User: The target is a YhcH/YjgK/YiaL family protein from Enterobacterales.
Target sequence: MITFNISQNCHSVDLITRILKHPCLSLDVLSNKATGKYTAEGEDWFYIISEGVTAESINNQAEFHKEYGDIQMVIQGIEMIEFSNLRPDREEINTQATAPDLFFIPAHQTQSKVILNEGDYAVFYPSEIHKPMCNTADGSHHVKKVVVKFPCKLFFEPTLSL
Starting binder sequence: SRYARERARLERAMQAIIDALHRAMEGPDAEFRRAIRRAREAYNELAAKYPGHPNLIYQLDQALNAFDSELDRRLRQQ

This is the structural model for those sequences.
Amino acid sequence: MITFNISQNCHSVDLITRILKHPCLSLDVLSNKATGKYTAEGEDWFYIISEGVTAESINNQAEFHKEYGDIQMVIQGIEMIEFSNLRPDREEINTQATAPDLFFIPAHQTQSKVILNEGDYAVFYPSEIHKPMCNTADGSHHVKKVVVKFPCKLFFEPTLSL
Amino acid sequence: SRYARERARLERAMQAIIDALHRAMEGPDAEFRRAIRRAREAYNELAAKYPGHPNLIYQLDQALNAFDSELDRRLRQQ
């Protein structure tokens, strides 16, 4: 997990720095864009602009991805994201609630926290457990956010020797 | 309680949407695309009906975006 403010992105990893320099991902542009899924010409990443209201952590589910990494940036509002330094256990996955490259692990304890204000971002690589849209100590917030999905095959899958 | 009953109804409706999308994903891309459109319509109805459950509505939105991205991936790969 990596976290910076977009105004100081030059200190991030080269790939993340390059992605977040794209003009479509400036806060001014993102603030004026509707929610939805978007692509960028000639890029292998895409992004999703979402709005929502944070909730108590107990009411949210931890998740991870296998194929794409996430850059989760707050455009407006405040979001707390819980995370874990552990890798997911296959038996933790809620197989009834999965979607393509989205795996929920509702029983996993997420003990670490990051608070994102406007322009703050957190990067979650494949297999990195995160529980987004959580309340801060001050309660619930309305959040406009972007999730940039970039291809990254870092998830170590168990080798099935058949 | 009323909140718990609403949550249970919403969770069942969400699960039905997710299950239908998994089934459609096994079929032709045109049917999968139509299933995603129907799921988005159902999402809008559930969001309006259950304003007290924004976290579940957000989770459903994330799932629908994941299915839509899978369709896009398939159409690019031909």
Nobody has measured binding here; the structures and the effects of every substitution alike come out of a structure prediction model. Trial 1 is N65F, on the binder's helix 3. What does it do?

Reply: N65F comes out ahead in the prediction, so Phe65 joins the working design. The original Asn65 rests only against the target's Ile48. Phe65 keeps that contact and adds Gly36 and Lys37, also on the target's strands. The likely reason is size: a large aromatic ring can cover more of this surface than a short polar side chain.

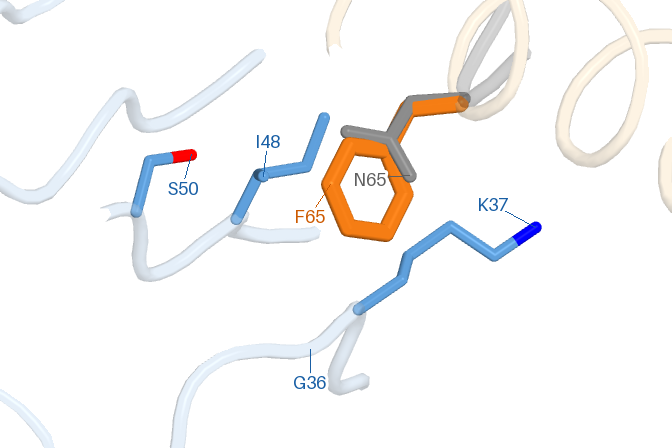
Close-up of N65F, with the old side chain in gray, the new one in orange and the target's Gly36, Lys37, Ile48 and Ser50 in blue. The close-ups each come from a single predicted structure, whose polar contacts are dashed; only those that persist from model to model count as bonds in the text.

User: Trial 2 stays on helix 3 with Q59S/F65E. How does the pair fare?

Reply: It ranks lower than the working design, and neither substitution is kept. Glu65 still meets the target's Ile48 but gives up Gly36 and Lys37. Position 59 touches the target only lightly either way, with Ser59 shifting from Asn59 and Gln61 towards Gln61 and Phe104. Elsewhere, the binder's Gln62 loses a hydrogen bond to the target's Ser50, while Ser69 gains one to Lys37. Swapping an aromatic ring for a charged chain may cost nonpolar contact, but the two substitutions are not separated, so neither can be blamed alone.

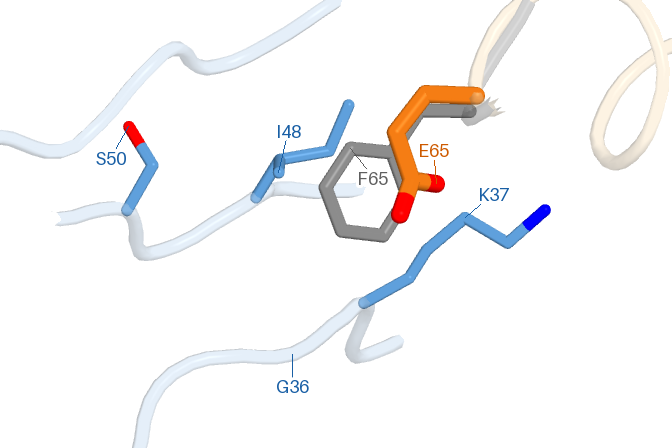
Close-up of F65E beside the target's Gly36, Lys37, Ile48 and Ser50.

User: Trial 3 is F65R alone. Does a long, positively charged side chain work there?

Reply: It comes out level with Phe65, and the working design stays as it is. Arg65 holds on to the target's Gly36 and Ile48 but not Lys37. Far from the change, on helix 1, the binder's Gln15 loses a hydrogen bond to the backbone of the target's Gln96. Arginine's length probably lets it cover much of the same patch despite its charge, which would explain why so different a residue is tolerated.

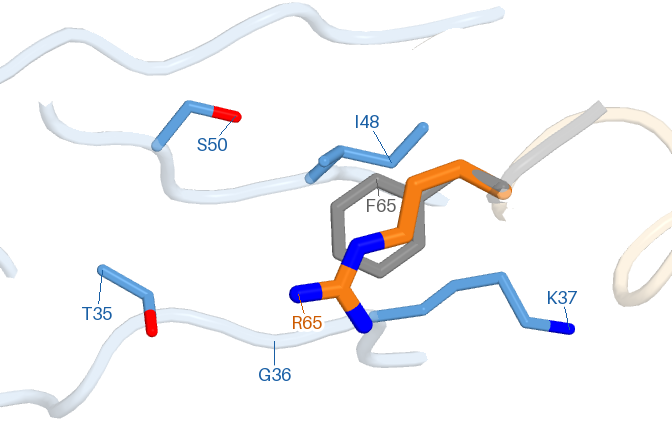
Close-up of F65R with the target's Thr35, Gly36, Lys37, Ile48 and Ser50.

User: Trial 4 is H22R/F65L, one substitution on helix 1 and one on helix 3. What is the result?

Reply: The pair is predicted to be neutral, so it is not carried forward. His22 hydrogen-bonds through its side chain to the backbone of the target's Thr98; Arg22 reaches the backbones of Thr95 and Gln96 instead and lies against Gln96. Leu65 keeps Ile48 and loses Gly36 and Lys37. The binder's Met25 and Tyr58 pick up contacts, with Pro100 and with Ser50 and Glu51 respectively. Gains and losses may offset each other, though the pair cannot show how much each substitution contributes.

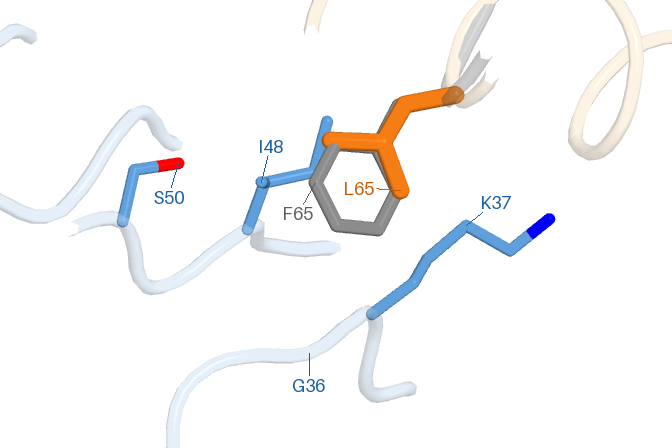
Close-up of F65L near the target's Gly36, Lys37, Ile48 and Ser50.

User: Trial 5 is A63I/S69T, again on helix 3 and with Phe65 in place. Where does it rank?

Reply: It ranks higher, and both substitutions enter the working design. Ala63 makes only slight contact with the target's Ala99 and Leu102, whereas Ile63 sits firmly against Phe104. Thr69 keeps Ser69's contact with Phe46 and adds a hydrogen bond to Lys37. Tyr58 also gains contact with Ser50. A larger nonpolar side chain beside Phe104 is a plausible source of the gain, but the two substitutions arrive together and the credit stays shared.

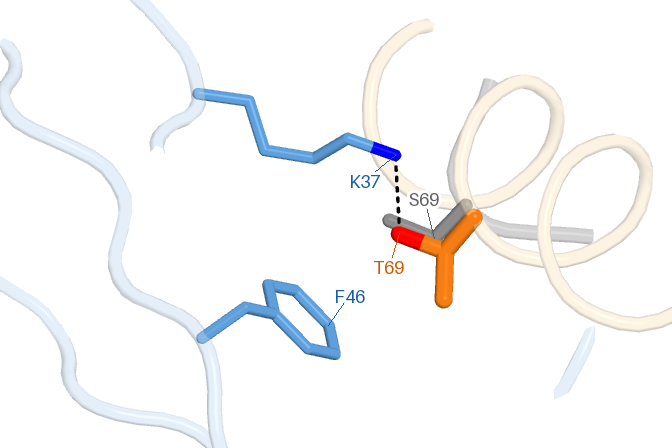
Close-up of S69T with the target's Lys37 and Phe46.

User: Trial 6 is D61P, in the middle of helix 3. What happens?

Reply: D61P is computed to be unfavorable and is dropped. Asp61 itself only grazes the target's Ser50, and Pro61 has no lasting contact, so little is lost at the position itself. The changes appear elsewhere: Pro54 trades Val53 for Ala55, Ile57 and Ile63 gain contacts with Gly52 and Thr98, and Gln15 lets go of Gln96. Proline fits poorly inside a helix, so the likely problem is disturbance of the helix that carries most of the interface.

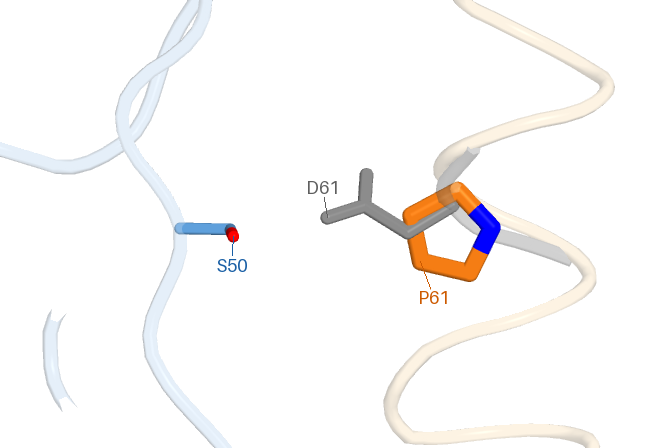
Close-up of D61P and the target's Ser50.

User: Trial 7 is D72R, near the end of helix 3. How does reversing the charge fare?

Reply: It comes out behind in the prediction, so Asp72 stays. Asp72 forms a salt bridge with the target's Lys37; Arg72 has only a glancing contact with the same lysine. The inference is simple: two positive side chains repel each other where an opposite pair attracted.

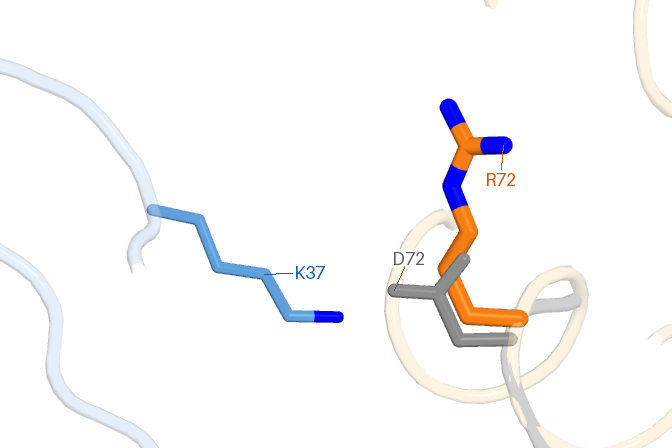
Close-up of D72R facing the target's Lys37.

User: Trial 8 is F65Y/D68E. Both residues lie near that same lysine. Does the pair change the ranking?

Reply: No, it ranks about even with the working design and is set aside. Tyr65 keeps all of Phe65's contacts, with Gly36, Lys37 and Ile48. Asp68 has both a salt bridge to Lys37 and a hydrogen bond to it from its own backbone; Glu68 keeps neither and only brushes the lysine. Asp72 still offers Lys37 a negative partner, which may be why losing the one at position 68 costs so little.

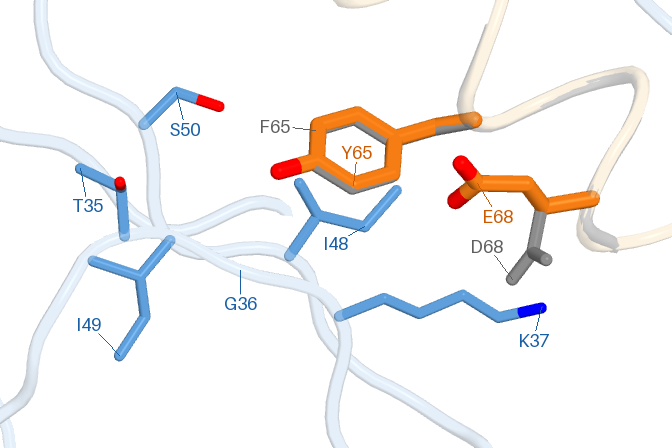
Close-up of F65Y and D68E around the target's Thr35, Gly36, Lys37, Ile48, Ile49 and Ser50.

User: Trial 9 is Q15L/N55D, on helix 1 and at the start of helix 3. What is the verdict?

Reply: There is no clear change, and the working design stands. Gln15 loses its contact with the target's Gln96, including the hydrogen bond to that residue's backbone, and Leu15 finds no replacement. Asp55 still meets Ala55 but no longer hydrogen-bonds to the backbone of Asn59. Ala66 and Thr69 also lose contacts, while Ile63 gains Thr98. Those polar contacts may be worth little to the prediction, but the contacts alone don't explain why so many losses leave it level.

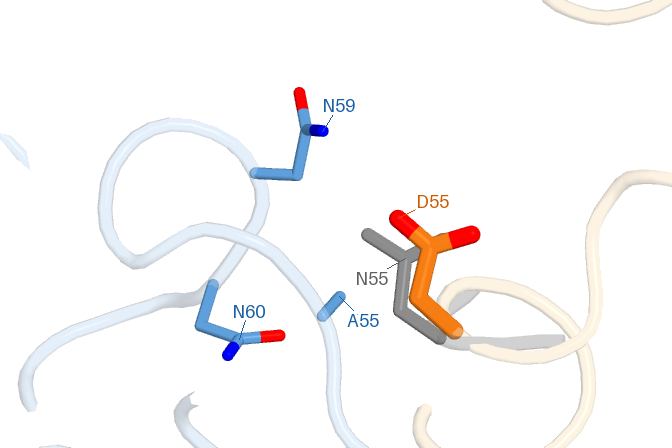
Close-up of N55D with the target's Ala55, Asn59 and Asn60.

User: Trial 10 is D29L, on helix 2. Does it matter?

Reply: It is predicted to make no real difference, and Asp29 remains. Neither Asp29 nor Leu29 has a steady contact with the target. With the position away from the interface, a neutral result is what one would expect, even for a swap from charged to nonpolar.

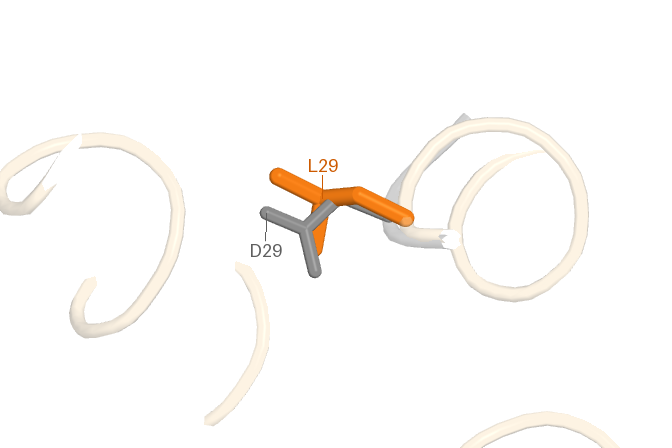
Close-up of D29L, with no target residue near enough to be drawn.

User: Trial 11 is H53L, in the loop before helix 3. Same question.

Reply: This one is neutral too, and His53 stays for now. Neither histidine nor leucine at 53 touches the target steadily. As at position 29, distance from the target probably accounts for the lack of effect.

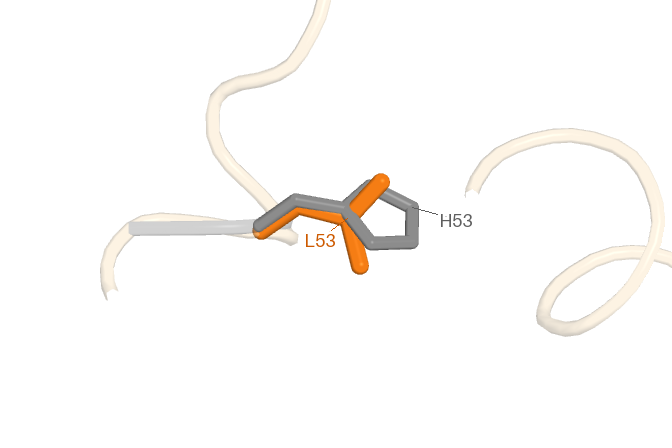
Close-up of H53L, again with no target residue close enough to be drawn.

User: Trial 12 is F65T/R76I, both on helix 3. How does it compare?

Reply: It matches the working design without passing it, so Phe65 and Arg76 are kept. Thr65 retains only Ile48, and Ile76 drops Arg76's faint contact with the target's Tyr68. Gln15 loses Gln96, Gln62 loses its hydrogen bond to Ser50, and Ile63 gains Thr98. The contacts don't explain this tie. It does warn against reading contact at position 65 as a direct measure of predicted strength.

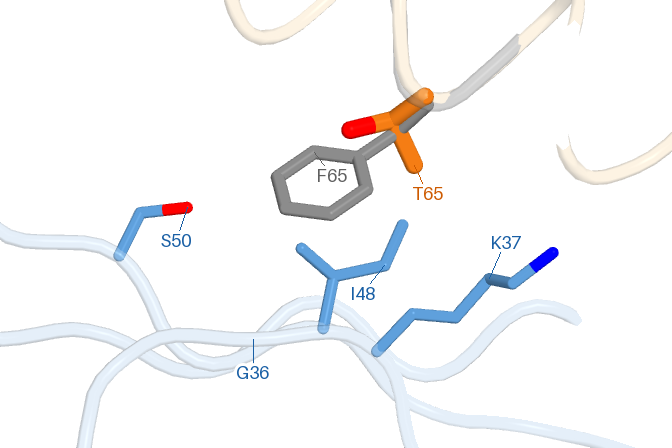
Close-up of F65T with the target's Gly36, Lys37, Ile48 and Ser50.

User: Trial 13 is P54L, at the start of helix 3. Is proline needed there?

Reply: Apparently not: P54L leaves the ranking about where it was, and is not adopted. Pro54 and Leu54 both sit against the target's Val53. Both are nonpolar, so either probably satisfies that valine equally well.

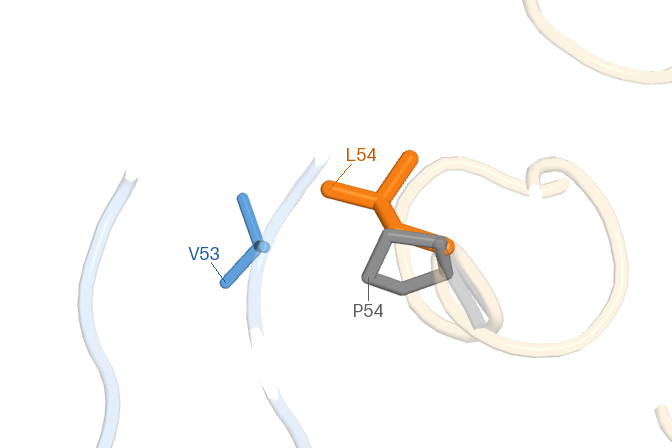
Close-up of P54L against the target's Val53.

User: Trial 14 is H53L/D68Q, which returns to the loop and to the residue near Lys37. What does the prediction say?

Reply: The pair is predicted to strengthen binding, and both substitutions are carried forward. Leu53 still has no steady target contact. Gln68 gives up Asp68's salt bridge and backbone hydrogen bond to Lys37, keeping only a light touch. Around it, Thr69 gains contact with Lys37 and Ile63 with Thr98, while Gln15 loses Gln96 and Ala66 loses Pro100. Since H53L alone was neutral on this same background, D68Q probably matters, alone or in combination, but it has not been tried by itself. The contacts don't clearly explain the gain.

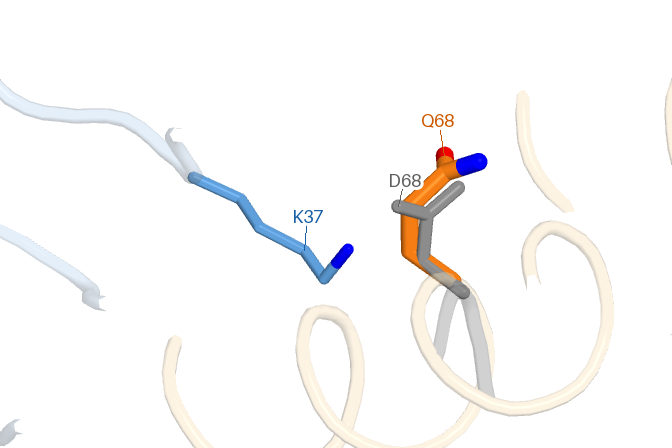
Close-up of D68Q and the target's Lys37.

User: Trial 15 is F65Y/D72N, with Gln68 now in place. How does that go?

Reply: It ranks lower, so Phe65 and Asp72 are retained. Tyr65 reproduces Phe65's contacts with Gly36, Lys37 and Ile48. Asn72 loses the salt bridge to Lys37 and merely skims it. Loss of the negative charge is the likelier cause, in line with D72R, and F65Y was tolerated in its earlier pairing; still, this pair does not isolate D72N.

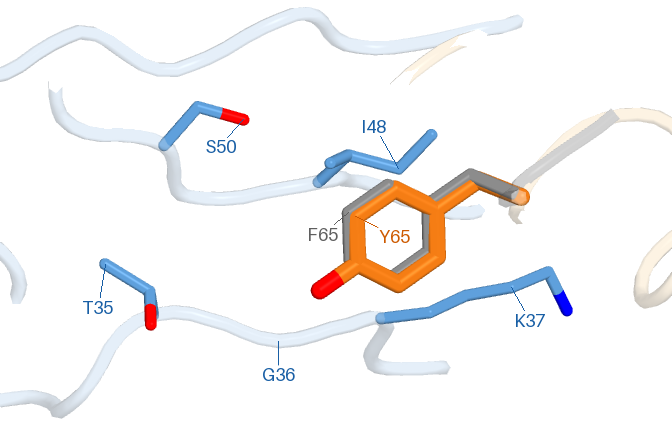
Close-up of F65Y with the target's Thr35, Gly36, Lys37, Ile48 and Ser50.

User: Trial 16 is Y58H/E70R, both on helix 3. What is the effect?

Reply: The pair is computed to be unfavorable and is rejected. Tyr58 touches the target's Ser50, Glu51 and Met133; His58 keeps only Met133. Arg70 stays against Pro100 and gains a salt bridge with the target's Glu67, yet the pair still falls behind. Met25 also loses Pro100, and Ile63 loses Thr98. The smaller ring at 58 may cover too little, though the blame can't be divided with certainty.

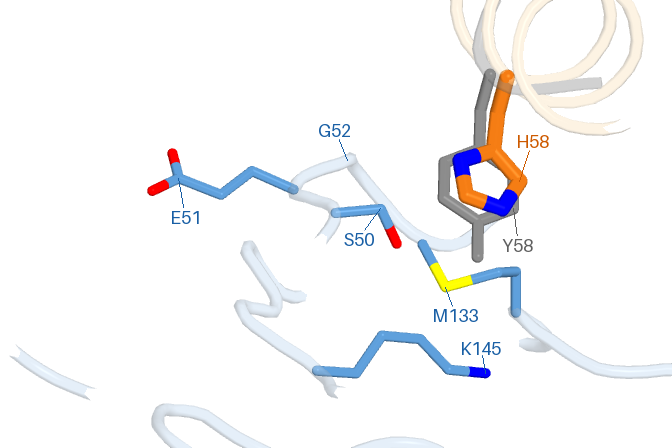
Close-up of Y58H near the target's Ser50, Glu51, Gly52, Met133 and Lys145.

User: Trial 17 is E45R/T69S, on helices 2 and 3. Does it shift anything?

Reply: It comes out level, and the working design is unchanged. Position 45 has no steady target contact with either residue. Ser69 keeps Phe46 but loses Thr69's contact with Lys37. Serine and threonine are both small and carry a hydroxyl, which may be why the swap has so little effect.

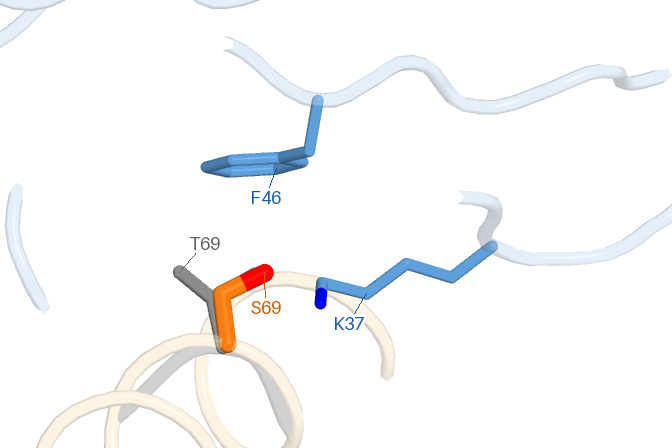
Close-up of T69S beside the target's Lys37 and Phe46.

User: Which design is best overall, and what does this target want from a binder?

Reply: The best is the working design from trial 14, carrying N65F, A63I, S69T, H53L and D68Q. It ranks far ahead of the start in the prediction.
Final binder sequence: SRYARERARLERAMQAIIDALHRAMEGPDAEFRRAIRRAREAYNELAAKYPGLPNLIYQLDQILFAFQTELDRRLRQQ

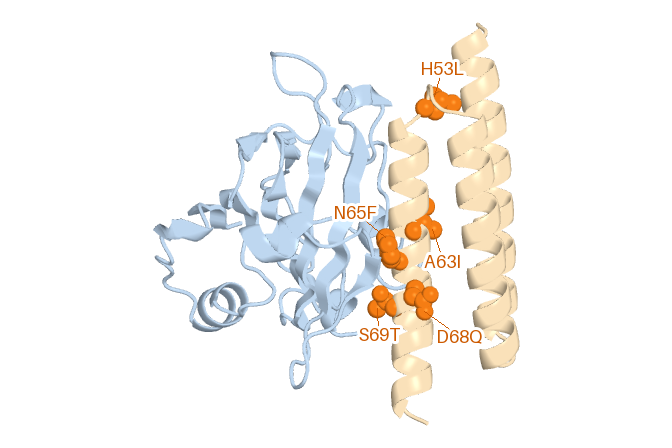
The whole final complex, with the target in pale blue, the binder in pale orange and the side chains that differ from the start as orange spheres.

User: And the lessons?

Reply: The predictions favor a helix 3 that carries most of the interface, with helix 1 adding His22 and Met25 near the target's Thr98 and Pro100.

The clearest charge preference is at position 72: keep an acid facing Lys37. Arginine there falls behind alone, and asparagine does so in a pair. Position 68 doesn't need its acid, since glutamine is part of a winning pair.

At position 65, phenylalanine improves on asparagine, but it isn't uniquely suited. Arginine alone ranks level, as do tyrosine, leucine and threonine in pairs; glutamate appears only in a losing pair. At 63, isoleucine against Phe104 looks useful, though its gain is shared with S69T. A small hydroxyl residue suits 69, where serine and threonine seem nearly interchangeable. Tyrosine is the safer choice at 58, although histidine was tested only alongside E70R.

Avoid proline at 61, within helix 3. Expect little from positions 29 and 45, which lie away from the target, or from exchanging one nonpolar residue for another at 54. Finally, don't simply count contacts: several substitutions lose some and still hold level, and one winning pair gives up a salt bridge.